Q: The target is a peptidase C-terminal archaeal/bacterial domain-containing protein from an unclassified Streptomyces, possibly just one domain of it: MALVGTGRVWPGRSDYYDVVLRAYVTYSIYVLPERSSVDFDVRVYDENDNLVAWDLAPDSDAACTVTPRWTGNFRIFVDSARGVGNYTISIQP

The starting binder is a nanobody: QVQLQESGGGLVQAGGSLRLSCAASGRTSSGYSMGWFRQAPGKEREFVAAIGPFRGKTYDADSVKGRFAISRDNAKNTVYLQMNSLKPEDTAVYYCAAAKSSSSYPDEDLYDYWGQGTQVTVSS

Folding the sequences together gives this model.
């Protein structure tokens, strides 16, 4: 299952994506900026509000992996640490 | 940086109620776990309550369970602490905190951003 989406964020605004992820599958989540001047952060929470994956590095690309313990809903937050910009988000497989 | 500002503290009689507010600015806190802590004179700062960003799962310290309720309103970028059935031992400075890269757990070391605090005084 792959998710492909687009969005736009700035420090006062975040996007979120609710996805169903299967237990014991390792997913890669990529947030790819339209331009490198924006610092995107990504956070992934499970249904118990545990933070299970994140990328808060100052690079413009954000990427993380998650291997769920249970099949369920996860929320992926995308926000900007610095700058305003468009991005694409994908989840692999 | 998330900047946090508490309000709503004051003097209240035992048995009374107060609602504290914590407004976030500078950067949205909607993707952060949020918490309340308190510190009474001569004591270490202690966990009060926390709330997560996805399902709004809450954690309460045993000393306030059933009396205090944390909530959040992401549209207003604000977290609340409803305090009911207040006791003199609830007297403290109350601090709002946000966790940049951690879950809604009671460990204060997991919180990166802190407000300046608001005084709550409960008289007997």

How does it sit?

A: All three binding loops reach the target. In CDR1, Arg27 forms salt bridges with target Asp41 and Asp79. In CDR2, Pro53 and Phe54 rest against target Tyr45 and its neighbors, while Arg55 pairs with target Glu47. CDR3 meets target Arg43, Asn50, Leu51 and Leu56. Numbering runs sequentially along each chain, without an antibody scheme. All structures and binding changes here are computed predictions, unconfirmed by measurement.

Q: Round 1 makes p.Tyr32Asp, p.Arg55Ser and p.Tyr105Trp in the nanobody. Tyr32 lies against and hydrogen-bonds to target Arg43, Arg55 pairs with target Glu47, and Tyr105 hydrogen-bonds to target Asn50. What happens?

A: Predicted affinity decreases sharply, and no reliable pose emerges. Losing a ring and a salt bridge may contribute, but the edits cannot be separated. The starting design remains the parent sequence, the best so far.

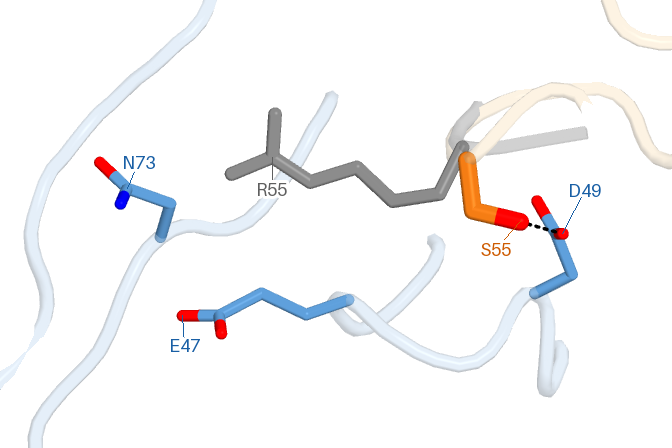
Position 55 with p.Arg55Ser near target Glu47, Asp49 and Asn73, with the old side chain gray, the new orange and target residues blue. Only one of the repeated predictions is pictured each time, with dashes for its possible hydrogen bonds; the description keeps to bonds found in a majority of the models.

Q: Round 2 is p.Phe54Ile. Phe54 nestles among target Tyr45, Asp46, Glu47, Asn73, Phe74 and Arg75.

A: Predicted binding is greatly reduced, with no dependable placement. Isoleucine is also hydrophobic, but its branched shape probably cannot cover the surface that a flat ring does.

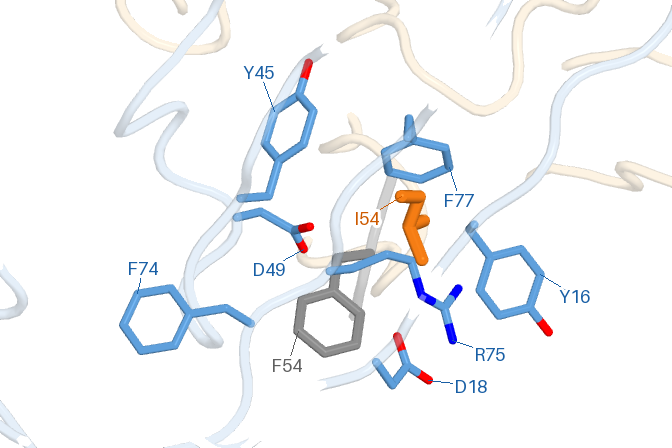
The p.Phe54Ile variant overlaid on the parent pose, near target Tyr45, Phe74 and Arg75.

Q: Round 3 combines p.Gly26Gln, p.Ser30Asn and p.Pro53Thr. Gly26 grazes target Pro11, Ser30 hydrogen-bonds to target Ser14, and Pro53 rests on target Tyr45, Asp49 and Phe77.

A: The set is predicted to be strongly deleterious. The complex is too uncertain to read, so no single edit can be blamed.

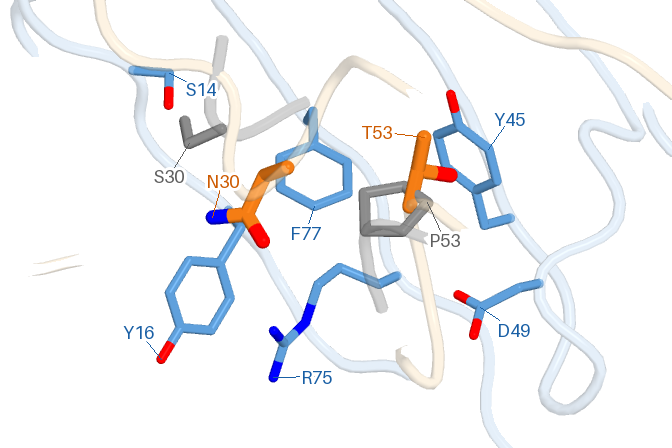
The p.Pro53Thr and p.Ser30Asn edits overlaid on the parent pose, near target Ser14, Tyr45 and Phe77.

Q: Round 4 brings p.Tyr32Phe, p.Lys100Thr and p.Ser101Gly. Tyr32 and the Lys100 backbone hydrogen-bond to target Arg43, Lys100 leans on target Leu56, and Ser101 brushes target Leu51, Trp54 and Leu56.

A: Predicted affinity increases, and this becomes the parent sequence. Phe32 still lies against target Arg43 without the hydroxyl's hydrogen bond, Thr100 keeps the backbone bond, and Gly101 makes only light contact. Removing a positive charge near the target arginine might help, though credit belongs to the group.

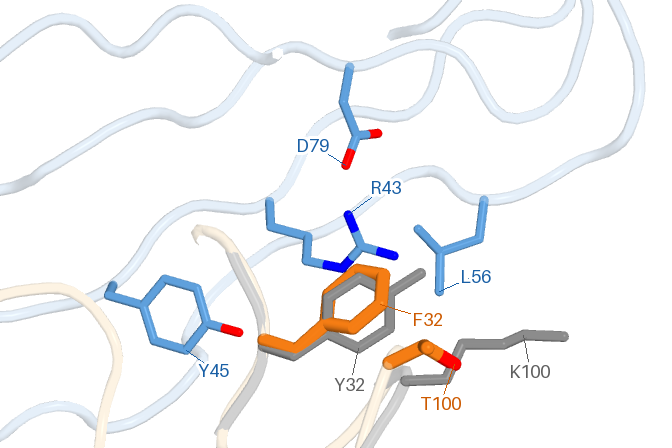
The p.Tyr32Phe and p.Lys100Thr edits beside target Arg43, Tyr45 and Leu56.

Q: Round 5 tries p.Gly31Tyr, p.Gly52Tyr and p.Phe54Leu. The Gly31 backbone bonds to target Tyr45, Gly52 skims target Asp49, and Phe54 occupies its patch by target Tyr45 and Arg75.

A: Predicted binding falls steeply, and the nanobody finds no convincing position. Large rings may not fit where the glycines sit, and position 54 loses its own ring.

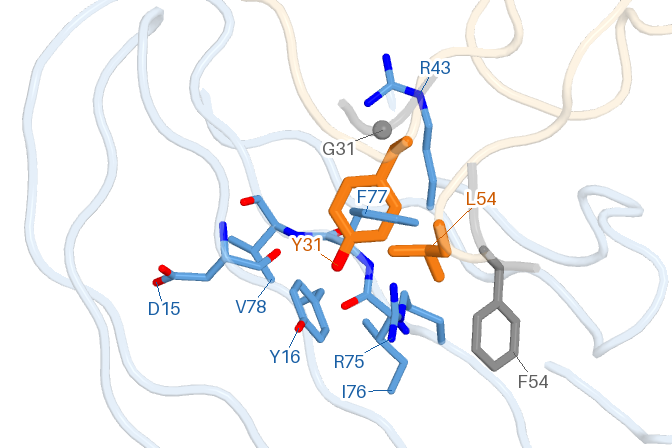
The p.Phe54Leu and p.Gly31Tyr edits overlaid on the parent pose, near target Arg43, Arg75 and Phe77.

Q: Round 6 is p.Thr100Ala. Thr100 holds target Arg43 through its backbone.

A: This is predicted to be beneficial, and Ala100 joins the parent sequence. The backbone bond persists and no new contact explains the gain. A smaller side chain may simply fit more easily.

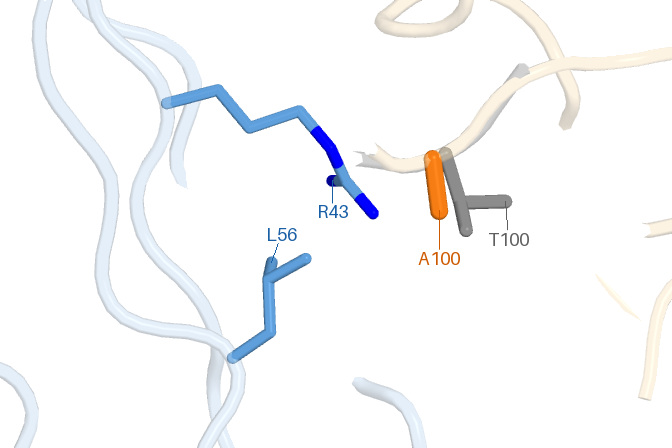
The p.Thr100Ala edit beside target Arg43 and Leu56.

Q: Round 7 makes p.Gly31Asp, p.Ala100Arg and p.Gly101Ser. The Gly31 and Ala100 backbones bond to target Tyr45 and Arg43 respectively, and Gly101 grazes target Leu51.

A: Predicted affinity drops heavily, leaving no trustworthy pose. Arg100 could repel target Arg43, and Asp31 could crowd a close backbone approach, but neither is tested alone.

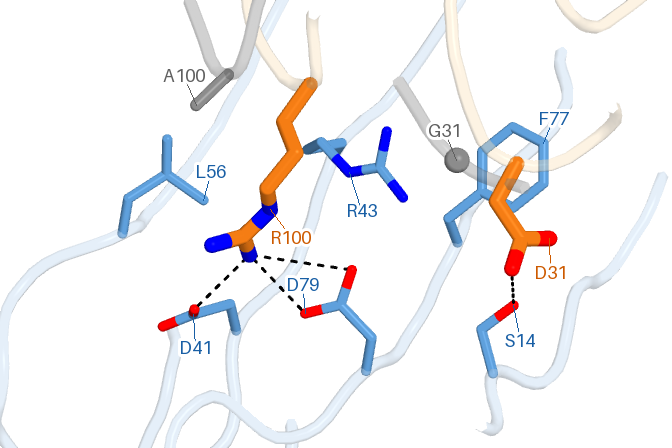
The p.Ala100Arg and p.Gly31Asp edits near target Asp41, Arg43 and Asp79.

Q: Round 8 has p.Arg27Lys, p.Pro53Tyr and p.Ala100Val. Arg27 bridges target Asp41 and Asp79, Pro53 rests on target Tyr45 and Phe77, and Ala100 keeps its backbone bond to target Arg43.

A: Together they are predicted to be highly deleterious, and the binding arrangement is unresolved. Lysine keeps the charge but lacks arginine's broad hydrogen-bonding tip, while the other edits add bulk. Any could matter.

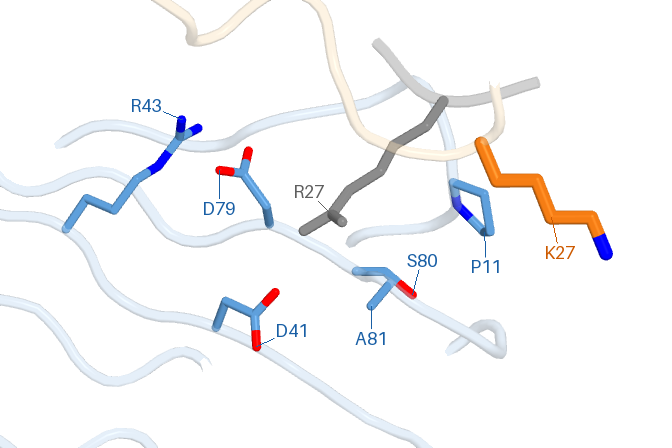
The p.Arg27Lys edit near target Asp41, Asp79 and Ser80.

Q: Round 9 is p.Arg55Gly. Arg55 lies along target Glu47, forms a salt bridge with it, and bonds to target Asp49 through its backbone.

A: Predicted binding is much reduced, with no credible pose. Glycine removes a charge suited to this acidic target loop and may also loosen CDR2.

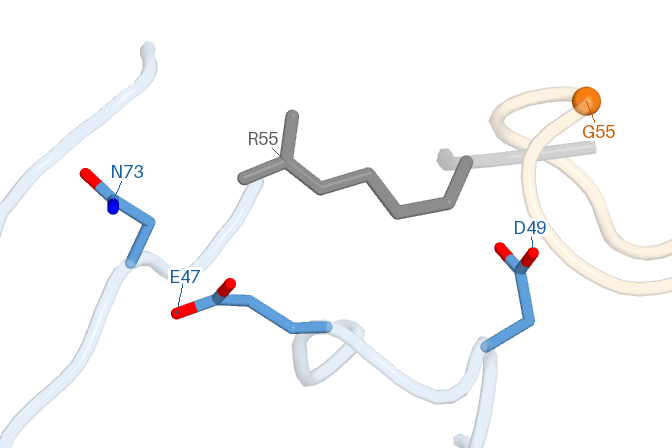
The p.Arg55Gly variant overlaid on the parent pose, near target Glu47 and Asp49.

Q: Round 10 is p.Gly52Asp. Gly52 only skims target Asp49.

A: A large decrease in affinity is predicted, and the pose is uncertain. There may be little room for a side chain here, and this one would put negative charge beside an acidic target residue.

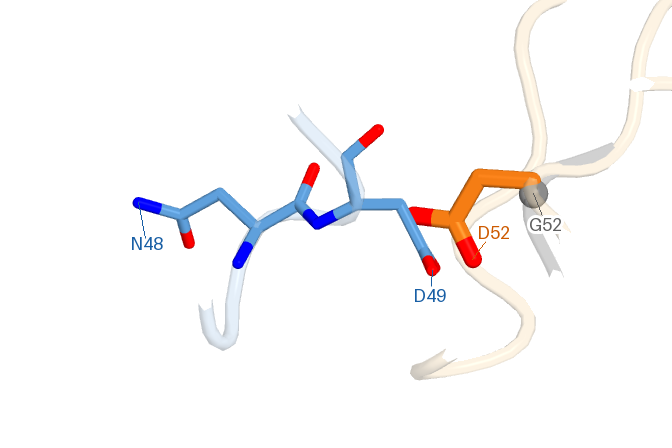
The p.Gly52Asp variant overlaid on the parent pose, near target Asn48 and Asp49.

Q: Round 11 takes p.Pro53Thr alone. Pro53 sits against the rings of target Tyr45 and Phe77.

A: It is predicted to be severely deleterious, again without a reliable complex, so it could account for round 3 by itself. Proline probably supplies both a compact nonpolar surface and a fixed bend in the loop.

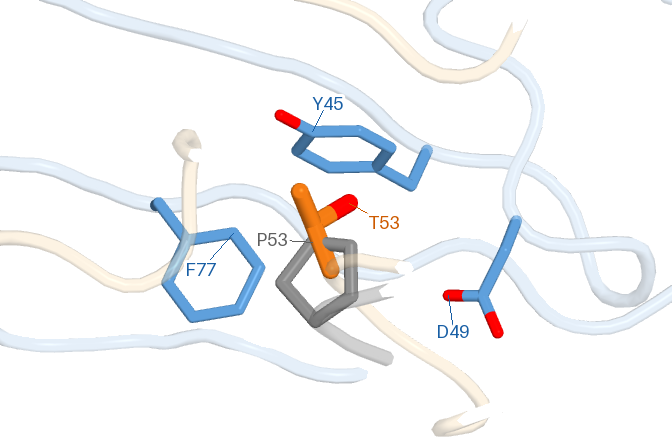
The p.Pro53Thr variant overlaid on the parent pose, near target Tyr45 and Phe77.

Q: Round 12 is p.Ala100Leu. Ala100 contributes its backbone bond to target Arg43.

A: Predicted affinity decreases. Leu100 loses that bond and merely brushes target Arg43, Leu51 and Leu56, while the nanobody's Gly31 backbone picks up target Arg43. Extra bulk seems to disturb the backbone contact without adding useful packing.

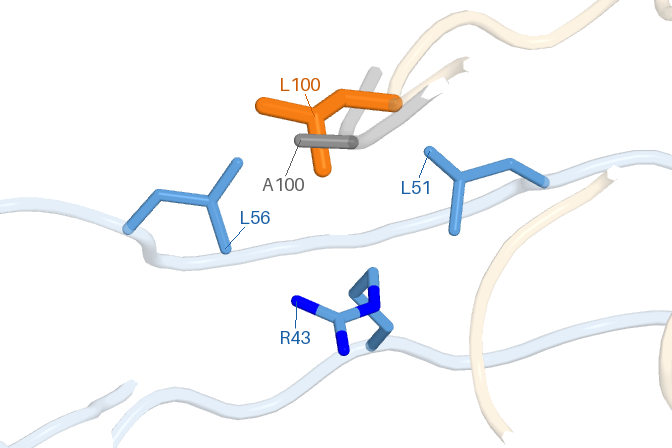
The p.Ala100Leu edit beside target Arg43, Leu51 and Leu56.

Q: Round 13 is p.Arg27Met. Besides its salt bridges, Arg27 touches target Pro11 and Ala81 and bonds to the backbone of target Ser80.

A: Predicted binding is greatly reduced. Met27 lies against target Gly12 instead, and the nanobody's Thr28 shifts its backbone bond from target Pro11 to Gly12. A neutral side chain cannot replace the salt bridges, which likely anchor CDR1.

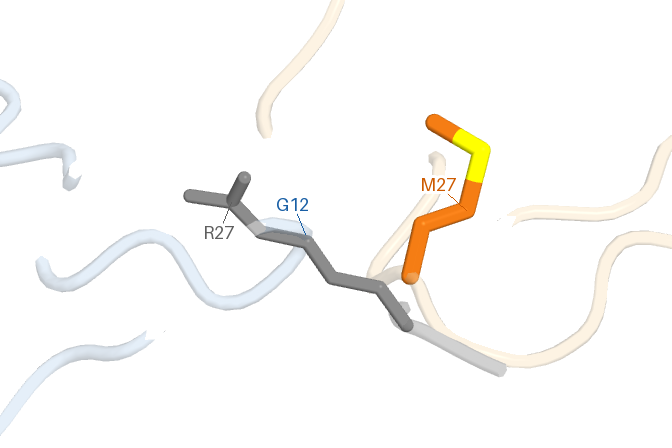
The p.Arg27Met edit beside target Gly12, with the old binder overlaid on the new pose.

Q: Round 14 is p.Thr28Asn. Thr28 makes a backbone-to-backbone bond with target Pro11 and lies along target Gly12, Arg13 and Ser14.

A: The edit is predicted to be about neutral, so the parent sequence keeps Thr28. Asn28 retains those contacts and adds a bond to the target Gly12 backbone. However, Ser30 loses its bond to target Ser14 and Arg27 leaves target Pro11, perhaps cancelling the gain.

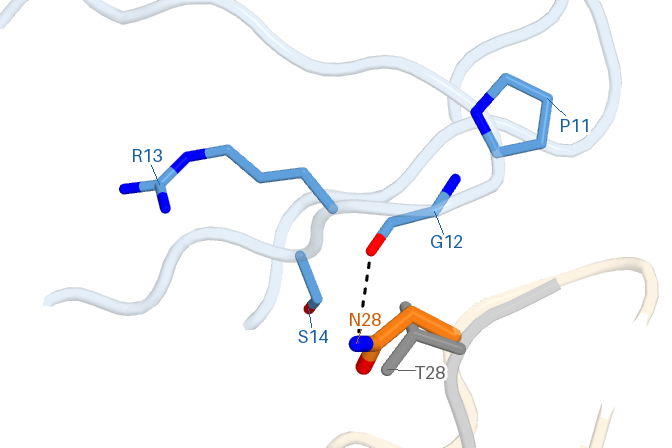
The p.Thr28Asn edit beside target Pro11, Gly12, Arg13 and Ser14.

Q: Round 15 combines p.Phe32Leu, p.Arg55Lys and p.Gly101Asp. Phe32 covers target Arg43, Arg55 pairs with target Glu47, and Gly101 grazes target Leu51.

A: Predicted affinity decreases steeply. Leu32 hardly reaches target Arg43, Lys55 touches target Glu47 without a salt bridge, and Asp101 makes only glancing contact. Thr28 also loses its bond to target Pro11. These losses may add up despite new backbone bonds elsewhere.

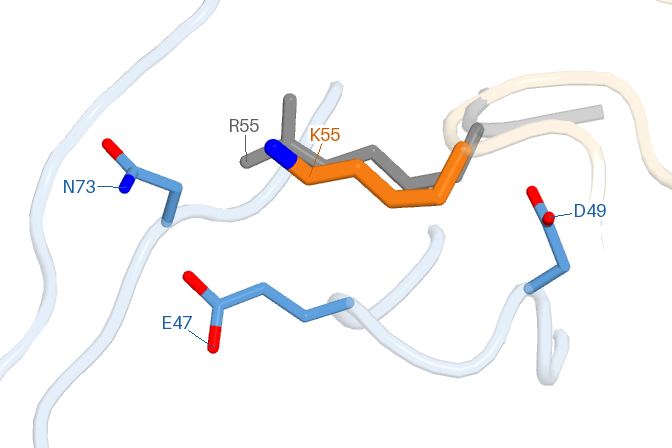
The p.Arg55Lys edit near target Glu47, Asp49 and Asn73.

Q: Round 16 makes p.Ser33Val, p.Ser102Lys and p.Ser103Asn. Ser33 brushes target Tyr45, Ser102 brushes target Leu51, and Ser103 rests on target Asn50.

A: Predicted binding is far weaker. Val33 remains a light contact, Lys102 leans on target Trp54, and Asn103 has no lasting partner. These modest changes do not clearly explain so large a drop.

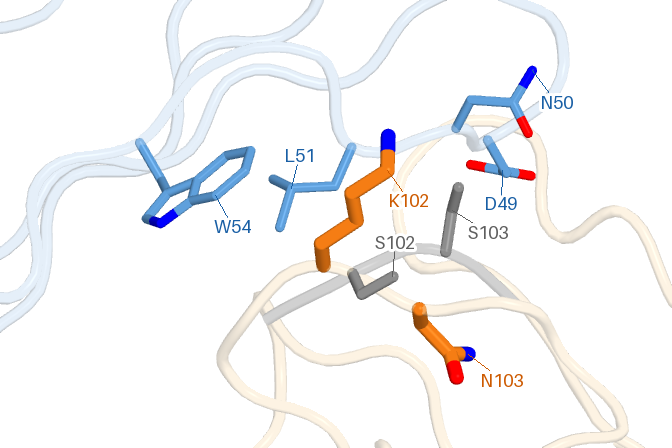
The p.Ser103Asn and p.Ser102Lys edits near target Asn50, Leu51 and Trp54.

Q: Round 17 brings p.Arg27Ile, p.Pro53Tyr and p.Phe54His. Arg27 holds target Asp41 and Asp79, while Pro53 and Phe54 both meet target Tyr45.

A: The combination is predicted to be strongly deleterious and yields no dependable pose. All three positions are sensitive to single edits, so whether histidine alone could replace phenylalanine stays open.

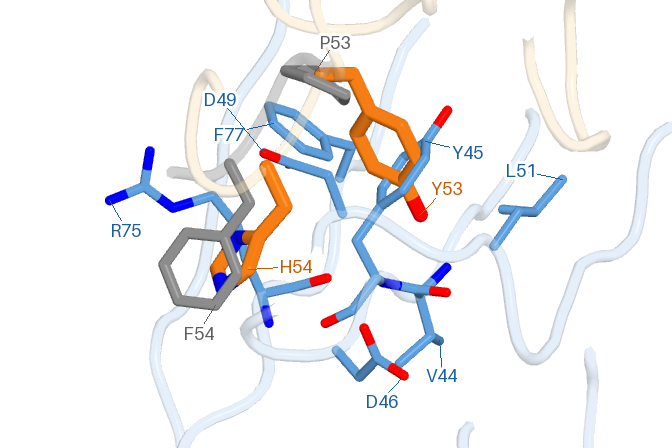
The p.Phe54His and p.Pro53Tyr edits overlaid on the parent pose, near target Tyr45, Arg75 and Phe77.

Q: Round 18 is p.Phe32Gln. Phe32 lies against target Arg43.

A: Predicted affinity falls a long way. Gln32 makes no steady contact, and Arg27 and Thr28 lose their bonds to the backbones of target Ser80 and Pro11. An aromatic face suits arginine's flat, charged tip, and here it may also steady CDR1.

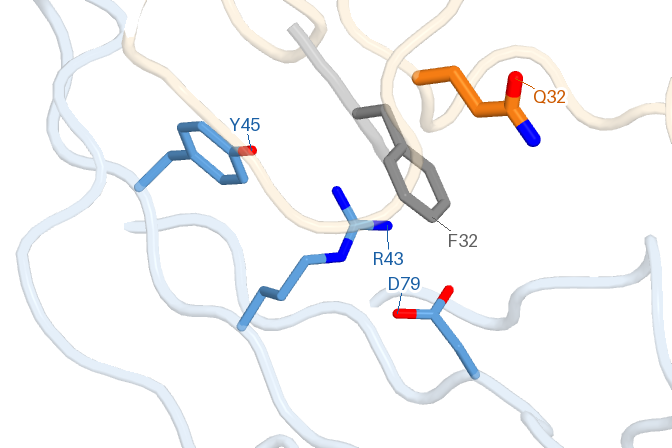
The p.Phe32Gln edit near target Arg43, Tyr45 and Asp79.

Q: Round 19 tries p.Thr28Ile, p.Ser33Asp and p.Arg55Ser. Thr28 follows target Pro11 through Ser14, Ser33 brushes target Tyr45, and Arg55 pairs with target Glu47.

A: Predicted binding is sharply reduced. Ile28 only grazes target Gly12, Asp33 has no stable contact, and Ser55 trades the salt bridge for a hydrogen bond to target Asp49. CDR1 forms different contacts, with Arg27 losing target Asp79. Both loops probably suffer.

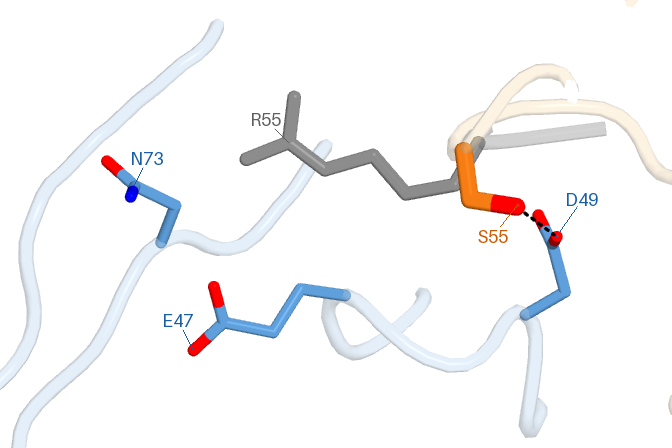
The p.Arg55Ser edit near target Glu47, Asp49 and Asn73.

Q: Which design comes out best?

A: The parent sequence from round 6, carrying p.Tyr32Phe, p.Lys100Ala and p.Ser101Gly. Its predicted binding is greatly improved over the start, though the modelled interface is only moderately certain.

Its sequence is: QVQLQESGGGLVQAGGSLRLSCAASGRTSSGFSMGWFRQAPGKEREFVAAIGPFRGKTYDADSVKGRFAISRDNAKNTVYLQMNSLKPEDTAVYYCAAAAGSSSYPDEDLYDYWGQGTQVTVSS

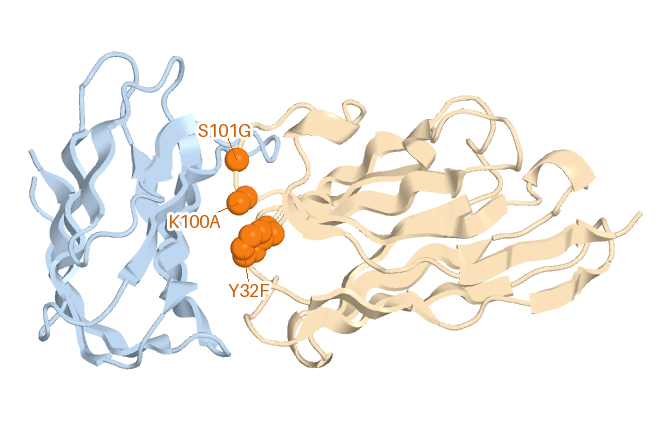
The whole final complex, with the target pale blue, the binder pale orange and side chains that differ from the start as orange spheres.

Q: What does this target want from a binder?

A: In CDR1, the predictions favor arginine at 27 for target Asp41 and Asp79, and an aromatic ring at 32 against target Arg43. Position 28 accepts threonine or asparagine, both preserving the backbone bond to target Pro11.

In CDR2, they favor glycine at 52, proline at 53 and phenylalanine at 54 around target Tyr45 and Asp49, followed by arginine at 55 for target Glu47. In CDR3, they favor a small residue at 100, with alanine the best tried, whose backbone can reach target Arg43. Phe32 and Gly101 arrive together with another edit, so their individual advantages over the starting residues are unknown.

The predictions argue against removing either arginine, giving up the rings at 32, 53 or 54, placing an acid at 52, or adding bulk at 100.